# Mutating a minibinder against a TlpA family protein

The target is a TlpA disulfide reductase family protein from Betaproteobacteria: MTAQNPSSPSPVASSSSGATGGAPSAARRGLLIGGGAAAVAVAAGGWTLLGAGRTQVPDVALRTLAGESLKLSDLRGKVVLVNFWATSCTTCVHEMPALAEAHKRLAGQGYETVAVAMSYDRPDYVANFAQERALPFKVAIDLDGAIAKAFDGIRATPTSFLLDKRGAIVQRYVGEPDWAQFEKTVAAELAAA

The starting design is a helical minibinder of 85 residues: MSVEEIIKELKKYLSPNQIAYFLQSLLKDPDSPSAGKIFRRFLVKQAGKKYMPEVKKYLRKLRKLARKLSKEEIKKYIKELMKEQ

Predicted structure:
Amino acid sequence: MTAQNPSSPSPVASSSSGATGGAPSAARRGLLIGGGAAAVAVAAGGWTLLGAGRTQVPDVALRTLAGESLKLSDLRGKVVLVNFWATSCTTCVHEMPALAEAHKRLAGQGYETVAVAMSYDRPDYVANFAQERALPFKVAIDLDGAIAKAFDGIRATPTSFLLDKRGAIVQRYVGEPDWAQFEKTVAAELAAA
Amino acid sequence: MSVEEIIKELKKYLSPNQIAYFLQSLLKDPDSPSAGKIFRRFLVKQAGKKYMPEVKKYLRKLRKLARKLSKEEIKKYIKELMKEQ
């Protein structure tokens, strides 16, 4: 039973659920969540409740520089960072070594990075950058802007979205993230059921 | 050879999105020295060196024909390639 992640404003009657009730007597000390209906809901829908408040991203096509053709739904079961960048973006270029190192530490644990070059960038510049810097993750180019649109538009780069195993947004990062905190967040999502 | 025929030959070696990326690079700079070179490198890694002359030949032909096309015609080919899996 994993009642750890009800972060929705609705209280989760999951037992336990965790810790949402009053202070019952010792004989009734199972965590203060009292309803039988609540207990049933937890057993049946734990993982649903864990993701209940998160925005699901539309299932958009991701086509990589290496010629791989996939959709976001093909990445279900993994924790995914979708990073929007451009070769003309100084902050994006500056963060790439740290992003690459975080990816190397997390890859193989069920984590994936997809770096999405903005539609206004040149594909030959993107491809050259990825090869010269030996980027260790998937690189896609958003030629028609459909990827950015699926993430409700991108107003500045870098902007990244961490997706949980269901493909729902856990966290949005505008600018370079705090990498230590990012890796802790990824570890928590990897541990979730 | 028509544009369509050249694209058909390139698809033996490159995915549709890689061909679309090449065409988009030509929209931005018809004379880009790196566009063809970059995507040939992916082929060498994936399938080996023996197809390099064929891919180089057809990318040169495609660039030559693309110079005779309007931007809207090139965008149409890119759009069609992006629909393919």

The site joins three stretches of the target: a strand and loop from Arg63 to Ser69, a loop and helix from Tyr120 to Glu132, and a segment from Ala140 to Leu143. Target Leu65, Pro123, Ile141 and Leu143 offer nonpolar surface, while Arg63, Arg122 and Asp124 supply charge. The binder meets this site mainly through helices 2 and 3 and its C-terminus.

Every structure and effect on binding described here is computed, not measured. Each round mutates the best design so far, called the parent, and is judged against it.

## Helices 2 and 3 and their flanks

Round 1 combines Lys28Met, Ser34Leu and Gln85Asn, a set worth a look because it is predicted to improve binding. Binder Lys28 lies against target Arg122, and methionine keeps that contact while also reaching Asp121, plausibly relieving repulsion between like charges. Binder Leu34 trades serine's hydrogen bond to target Asp124 for packing against Asp124, Tyr125 and Asn128. The binder's last residue stays peripheral. No mutation can be credited alone, and all three are carried forward.

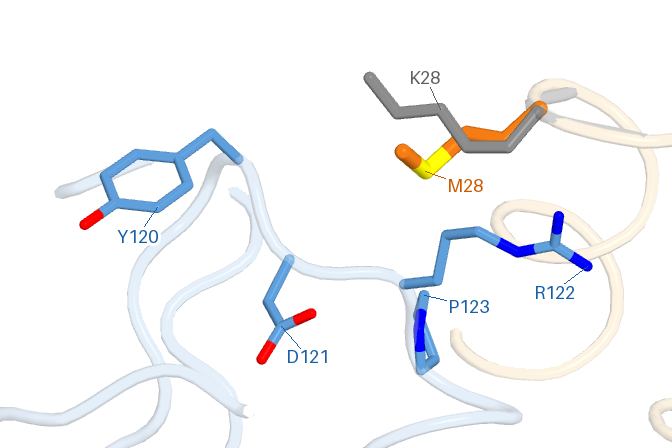
Lys28Met beside target Asp121 and Arg122, with the old side chain in gray, the new one in orange and target residues in blue. Dashes in these pictures mark polar contacts in a single prediction; only those that persist from model to model count as bonds in the text.

Introduced together in round 2, Gln18Ala, Tyr21Met and Ala35Leu are a large setback for predicted binding. Binder Gln18 loses its hydrogen bond to the backbone of target Leu65. Methionine preserves the nonpolar contacts of binder Tyr21 but not its bonds to the backbone of target Arg63 and Ile141, and binder Leu35 only grazes target Asp124. Losing several polar anchors at once may explain the result, and the parent stays.

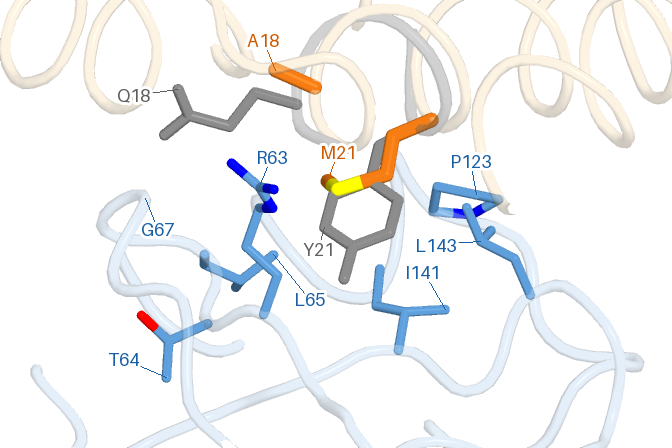
Tyr21Met and Gln18Ala with target Arg63, Leu65, Gly67 and Ile141.

For Tyr21Leu, Asp29Glu and Phe39Asn in round 3, the computed change in binding is a steep decrease. In the parent, binder Asp29 forms a salt bridge with target Arg122, and binder Tyr21 and Phe39 both touch target Pro123. The variant cannot be placed reliably on the target, so its contacts are unknown. Removing both aromatic rings may undermine packing, and the set is dropped.

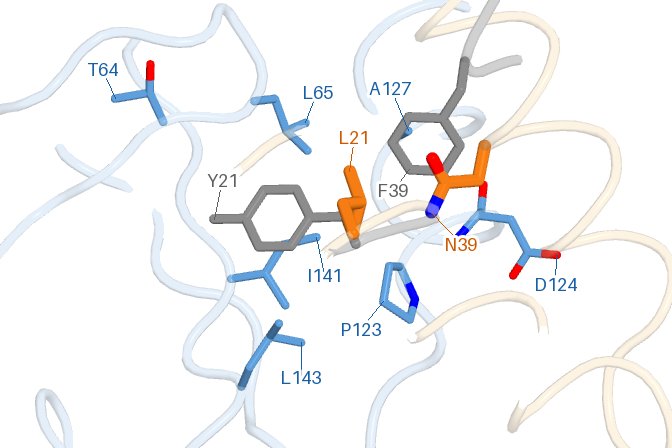
Tyr21Leu and Phe39Asn laid onto the parent's pose, near target Leu65, Pro123 and Ala127.

Round 4 brings Asn17Glu, Leu34Tyr and Gln46Tyr, whose modelled effect on binding is strongly unfavorable. Binder Glu17 gains a salt bridge with target Arg63 but gives up a hydrogen bond to the backbone of Thr64, and binder Ser32 loses its bond to target Arg122. Neither tyrosine finds a new partner. The added charge pair evidently cannot offset the other changes, and the parent is retained.

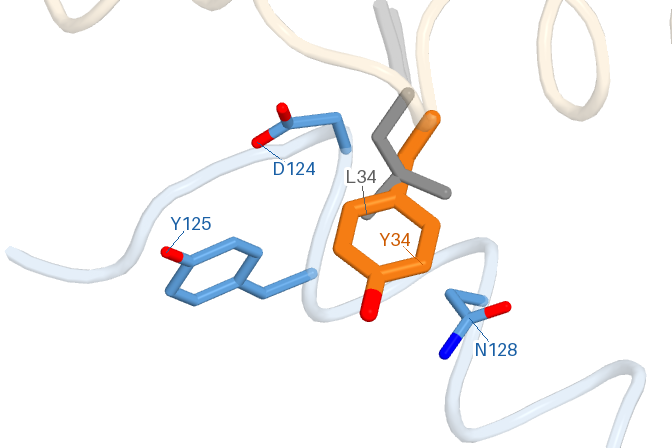
Leu34Tyr against target Asp124, Tyr125 and Asn128.

Consider Gln24Ala, Phe39Tyr and Phe42Leu in round 5, which are expected to worsen binding greatly. In the parent, binder Gln24 rests on target Pro123 and Leu143, binder Phe39 on target Pro123, and binder Phe42 on target Leu65. Shortening two of these side chains could uncover nonpolar surface, although no dependable bound arrangement emerges to test that idea. None of the mutations is kept.

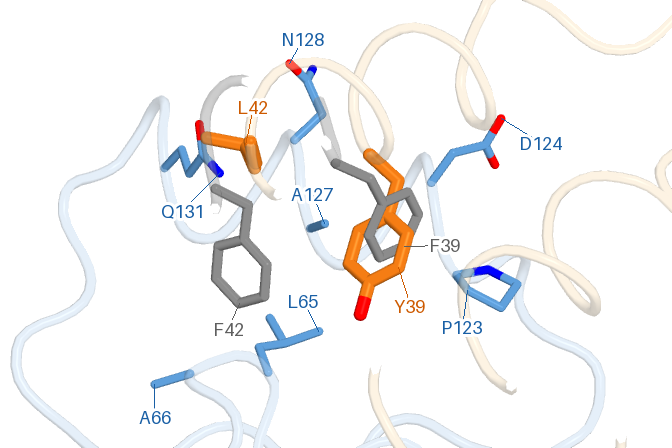
Phe42Leu and Phe39Tyr superimposed on the parent's pose, with target Leu65, Pro123 and Gln131.

## Around the nonpolar patch

In round 6, Tyr21Val, Gln24Ile and Ser25Leu merit attention because they severely impair predicted binding. All three replace side chains capable of hydrogen bonding with branched hydrocarbons. Leucine, for instance, cannot reproduce the bond from binder Ser25 to the backbone of target Asp124, and may crowd that spot. The variant's placement is too uncertain to confirm this, and the parent stands.

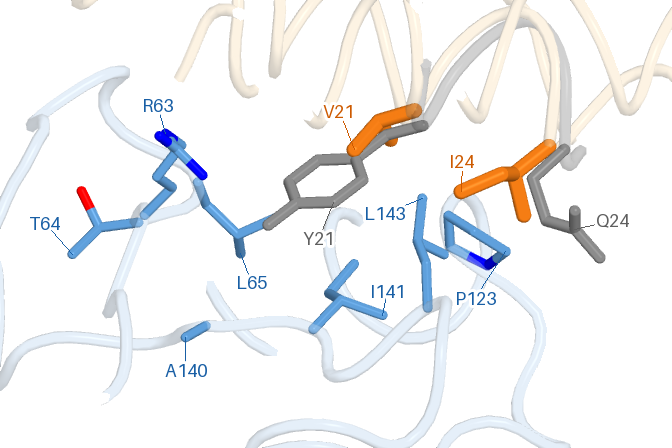
Tyr21Val and Gln24Ile laid onto the parent's pose, among target Leu65, Pro123, Ile141 and Leu143.

Placed in the binder in round 7, Tyr21Trp, Asp29Glu and Met82Phe are a major setback for modelled binding. Each enlarges an interface residue: binder Tyr21 on the nonpolar patch, binder Asp29 at target Arg122, and binder Met82 at target Leu143. The extra bulk may fit poorly, but without a trustworthy complex the cause remains open. The variant is discarded.

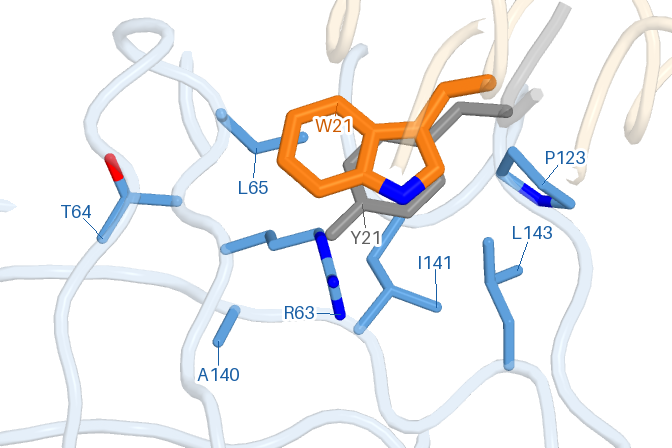
Tyr21Trp with target Arg63, Leu65, Pro123, Ile141 and Leu143.

## Along helix 3

For Ala35Ile alone, in round 8, the predicted change in binding is essentially none. Both side chains touch target Asp124, so the larger one appears to be accommodated without finding anything new. The parent keeps alanine.

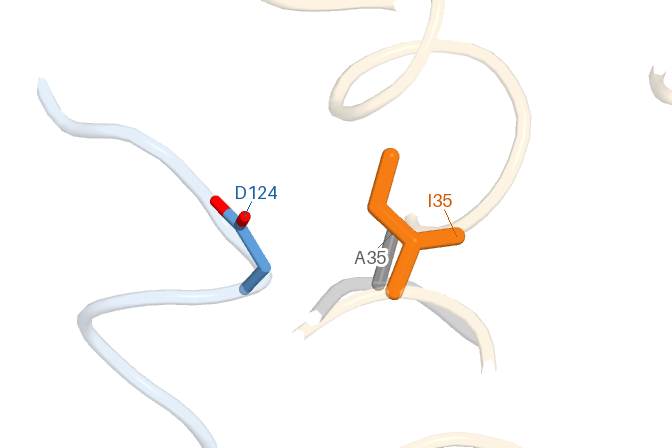
Ala35Ile next to target Asp124.

Round 9 tests Gln46Pro, whose computed effect on binding is roughly null. Binder Gln46 only brushes target Ala66 and Gly67, and proline makes no lasting contact. Proline often disrupts helices, but here there seems to be little interaction to lose. Glutamine is retained.

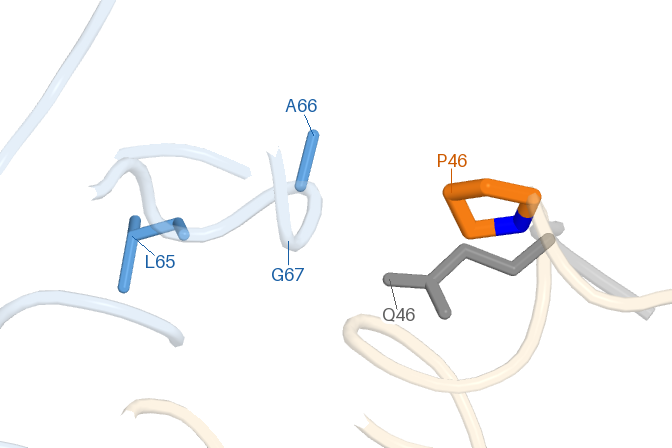
Gln46Pro near target Leu65, Ala66 and Gly67.

## Facing target Arg63 to Gly67

Consider Tyr21Val on its own in round 10, which tends to leave predicted binding alone. Valine still touches target Leu65, Ile141 and Leu143, but loses Pro123 and both of tyrosine's hydrogen bonds to the target backbone. New contacts from binder Met82 to target Asp144 and from binder Asn85 to target Ser69 may compensate. Tyrosine stays in the parent, yet it is evidently replaceable, so the decline in round 6 probably involves the accompanying mutations.

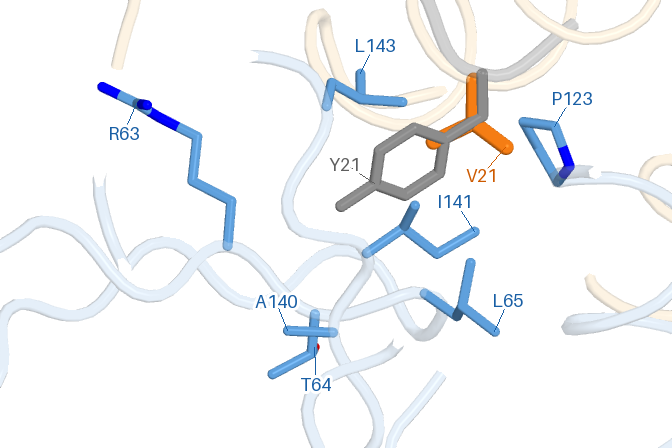
Tyr21Val among target Leu65, Pro123, Ile141 and Leu143.

Round 11 joins Gln24Met, Phe42Tyr and Asn85Tyr, which deserve a look because they are predicted to impair binding. Binder Met24 still meets target Pro123 and Leu143, and binder Tyr42 still meets target Leu65. Binder Tyr85 loses only glancing contacts with target Arg63 and Ser69. These small differences do not explain the decline, and the parent is unchanged.

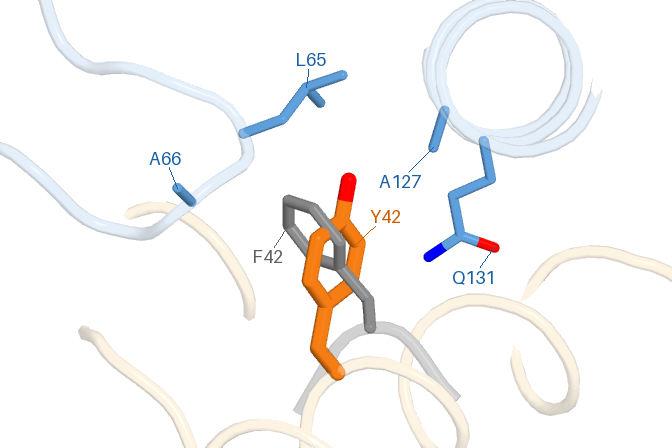
Phe42Tyr with target Leu65, Ala66, Ala127 and Gln131.

Introduced alone in round 12, Asn17Ile is an improvement for predicted binding. Isoleucine gives up the hydrogen bond to the backbone of target Thr64, but stays against Arg63 and adds Gly67. Elsewhere, binder Met82 gains contact with target Asp144. A polar group must shed water before it can bond across an interface, so nonpolar packing may be the better bargain here. The result also suggests that losing this same bond does not by itself account for round 4. Ile17 enters the parent.

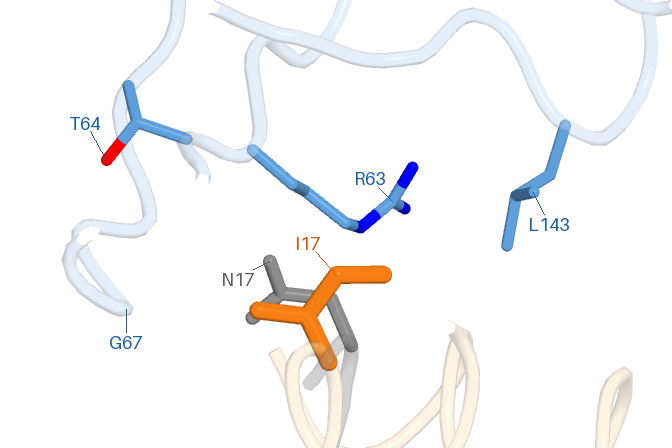
Asn17Ile beside target Arg63, Thr64 and Gly67.

## The target helix and the edges of the site

For Ser15Arg, Ser25Tyr and Ala35Met in round 13, the modelled change in binding is a large decrease. Binder Arg15 simply keeps serine's contact with target Gly67. Around target Asp124, however, binder Tyr25 loses serine's bond to the backbone and binder Met35 loses contact. Binder Ser32 also releases both target Arg122 and Asp124. Bulky side chains probably disturb this close polar network, and the set is rejected.

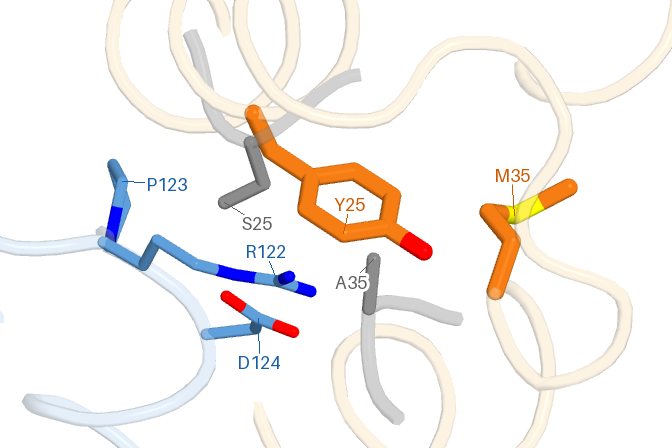
Ser25Tyr and Ala35Met around target Arg122, Pro123 and Asp124.

Round 14 makes Ile38Val, Phe39Leu and Met82Val, whose expected effect on binding is favorable. Binder Val38 leaves target Asp124 but keeps Ala127, Asn128 and Gln131, and its backbone now bonds to Gln131. Binder position 39 has no stable target contact in either this parent or the variant. Binder Val82 sheds methionine's packing but keeps its backbone bond to target Arg63.

Smaller side chains may let helix 3 settle differently, since binder Phe42 gains target Ala66 and Gln131, and binder Gln46 bonds to the backbone of target Ala66. Against this, binder Tyr21 loses its bond to target Ile141, and binder Ala35 leaves target Asp124. All three mutations are carried forward, with their separate contributions unresolved.

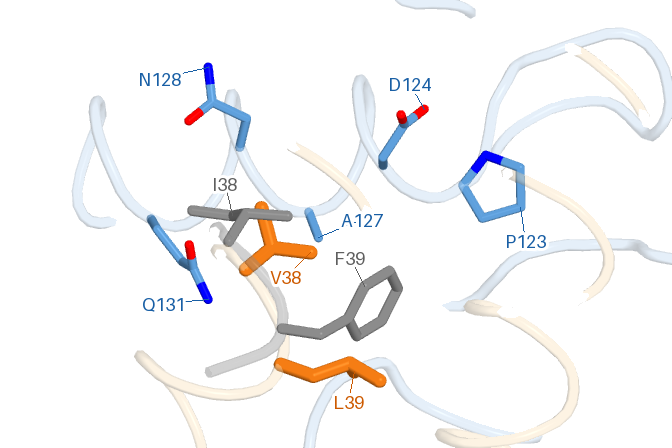
Ile38Val and Phe39Leu with target Asp124, Ala127, Asn128 and Gln131.

Consider Asp29His, Arg41Thr and Val82Phe in round 15, which are predicted to worsen binding sharply. Binder His29 replaces the salt bridge to target Arg122 with a hydrogen bond, and binder Thr41 loses arginine's bonds to target Asn128 and Gln131. Binder Phe82 lies against target Arg63, Leu143 and Asp144 but loses its backbone bond. The added packing apparently cannot repay the polar losses, so the parent remains.

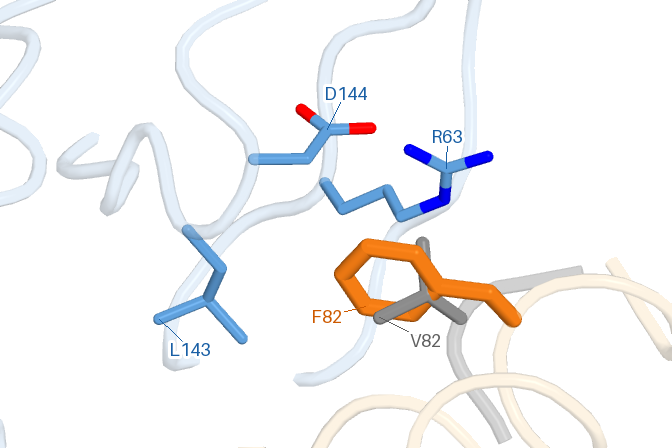
Val82Phe beside target Arg63, Leu143 and Asp144.

## The interface as a whole

The best design comes from round 14 and carries Asn17Ile, Lys28Met, Ser34Leu, Ile38Val, Phe39Leu, Met82Val and Gln85Asn. Its interface is modelled with confidence, and its predicted binding is far better than that of the starting design.

Its sequence is: MSVEEIIKELKKYLSPIQIAYFLQSLLMDPDSPLAGKVLRRFLVKQAGKKYMPEVKKYLRKLRKLARKLSKEEIKKYIKELVKEN

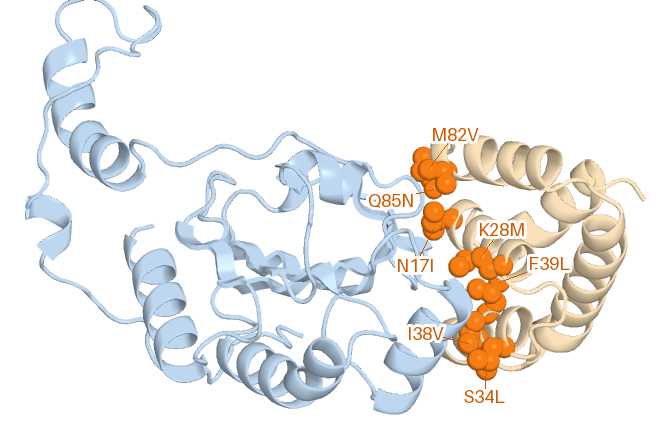
The final complex, with the target in pale blue, the binder in pale orange and side chains that differ from the start as orange spheres.

The predictions favor a binder that covers target Leu65, Pro123, Ile141 and Leu143, here using binder Tyr21, Gln24 and Phe42, although valine serves about as well at position 21. They also favor moderately sized nonpolar side chains around this patch. The evidence is clearest for binder Ile17, whereas Met28, Leu34, Val38, Leu39 and Val82 are supported only in combination.

The favored designs keep their polar anchors as well: binder Gln18 and Ser25 on the target backbone, binder Asp29 and Ser32 around target Arg122 and Asp124, and binder Arg41 at target Asn128 and Gln131. The predictions discourage bulk at binder position 25, replacement of Asp29 or Phe42, phenylalanine at position 82, and removal of several anchors at once, though each of these cautions rests on mutations tested in groups.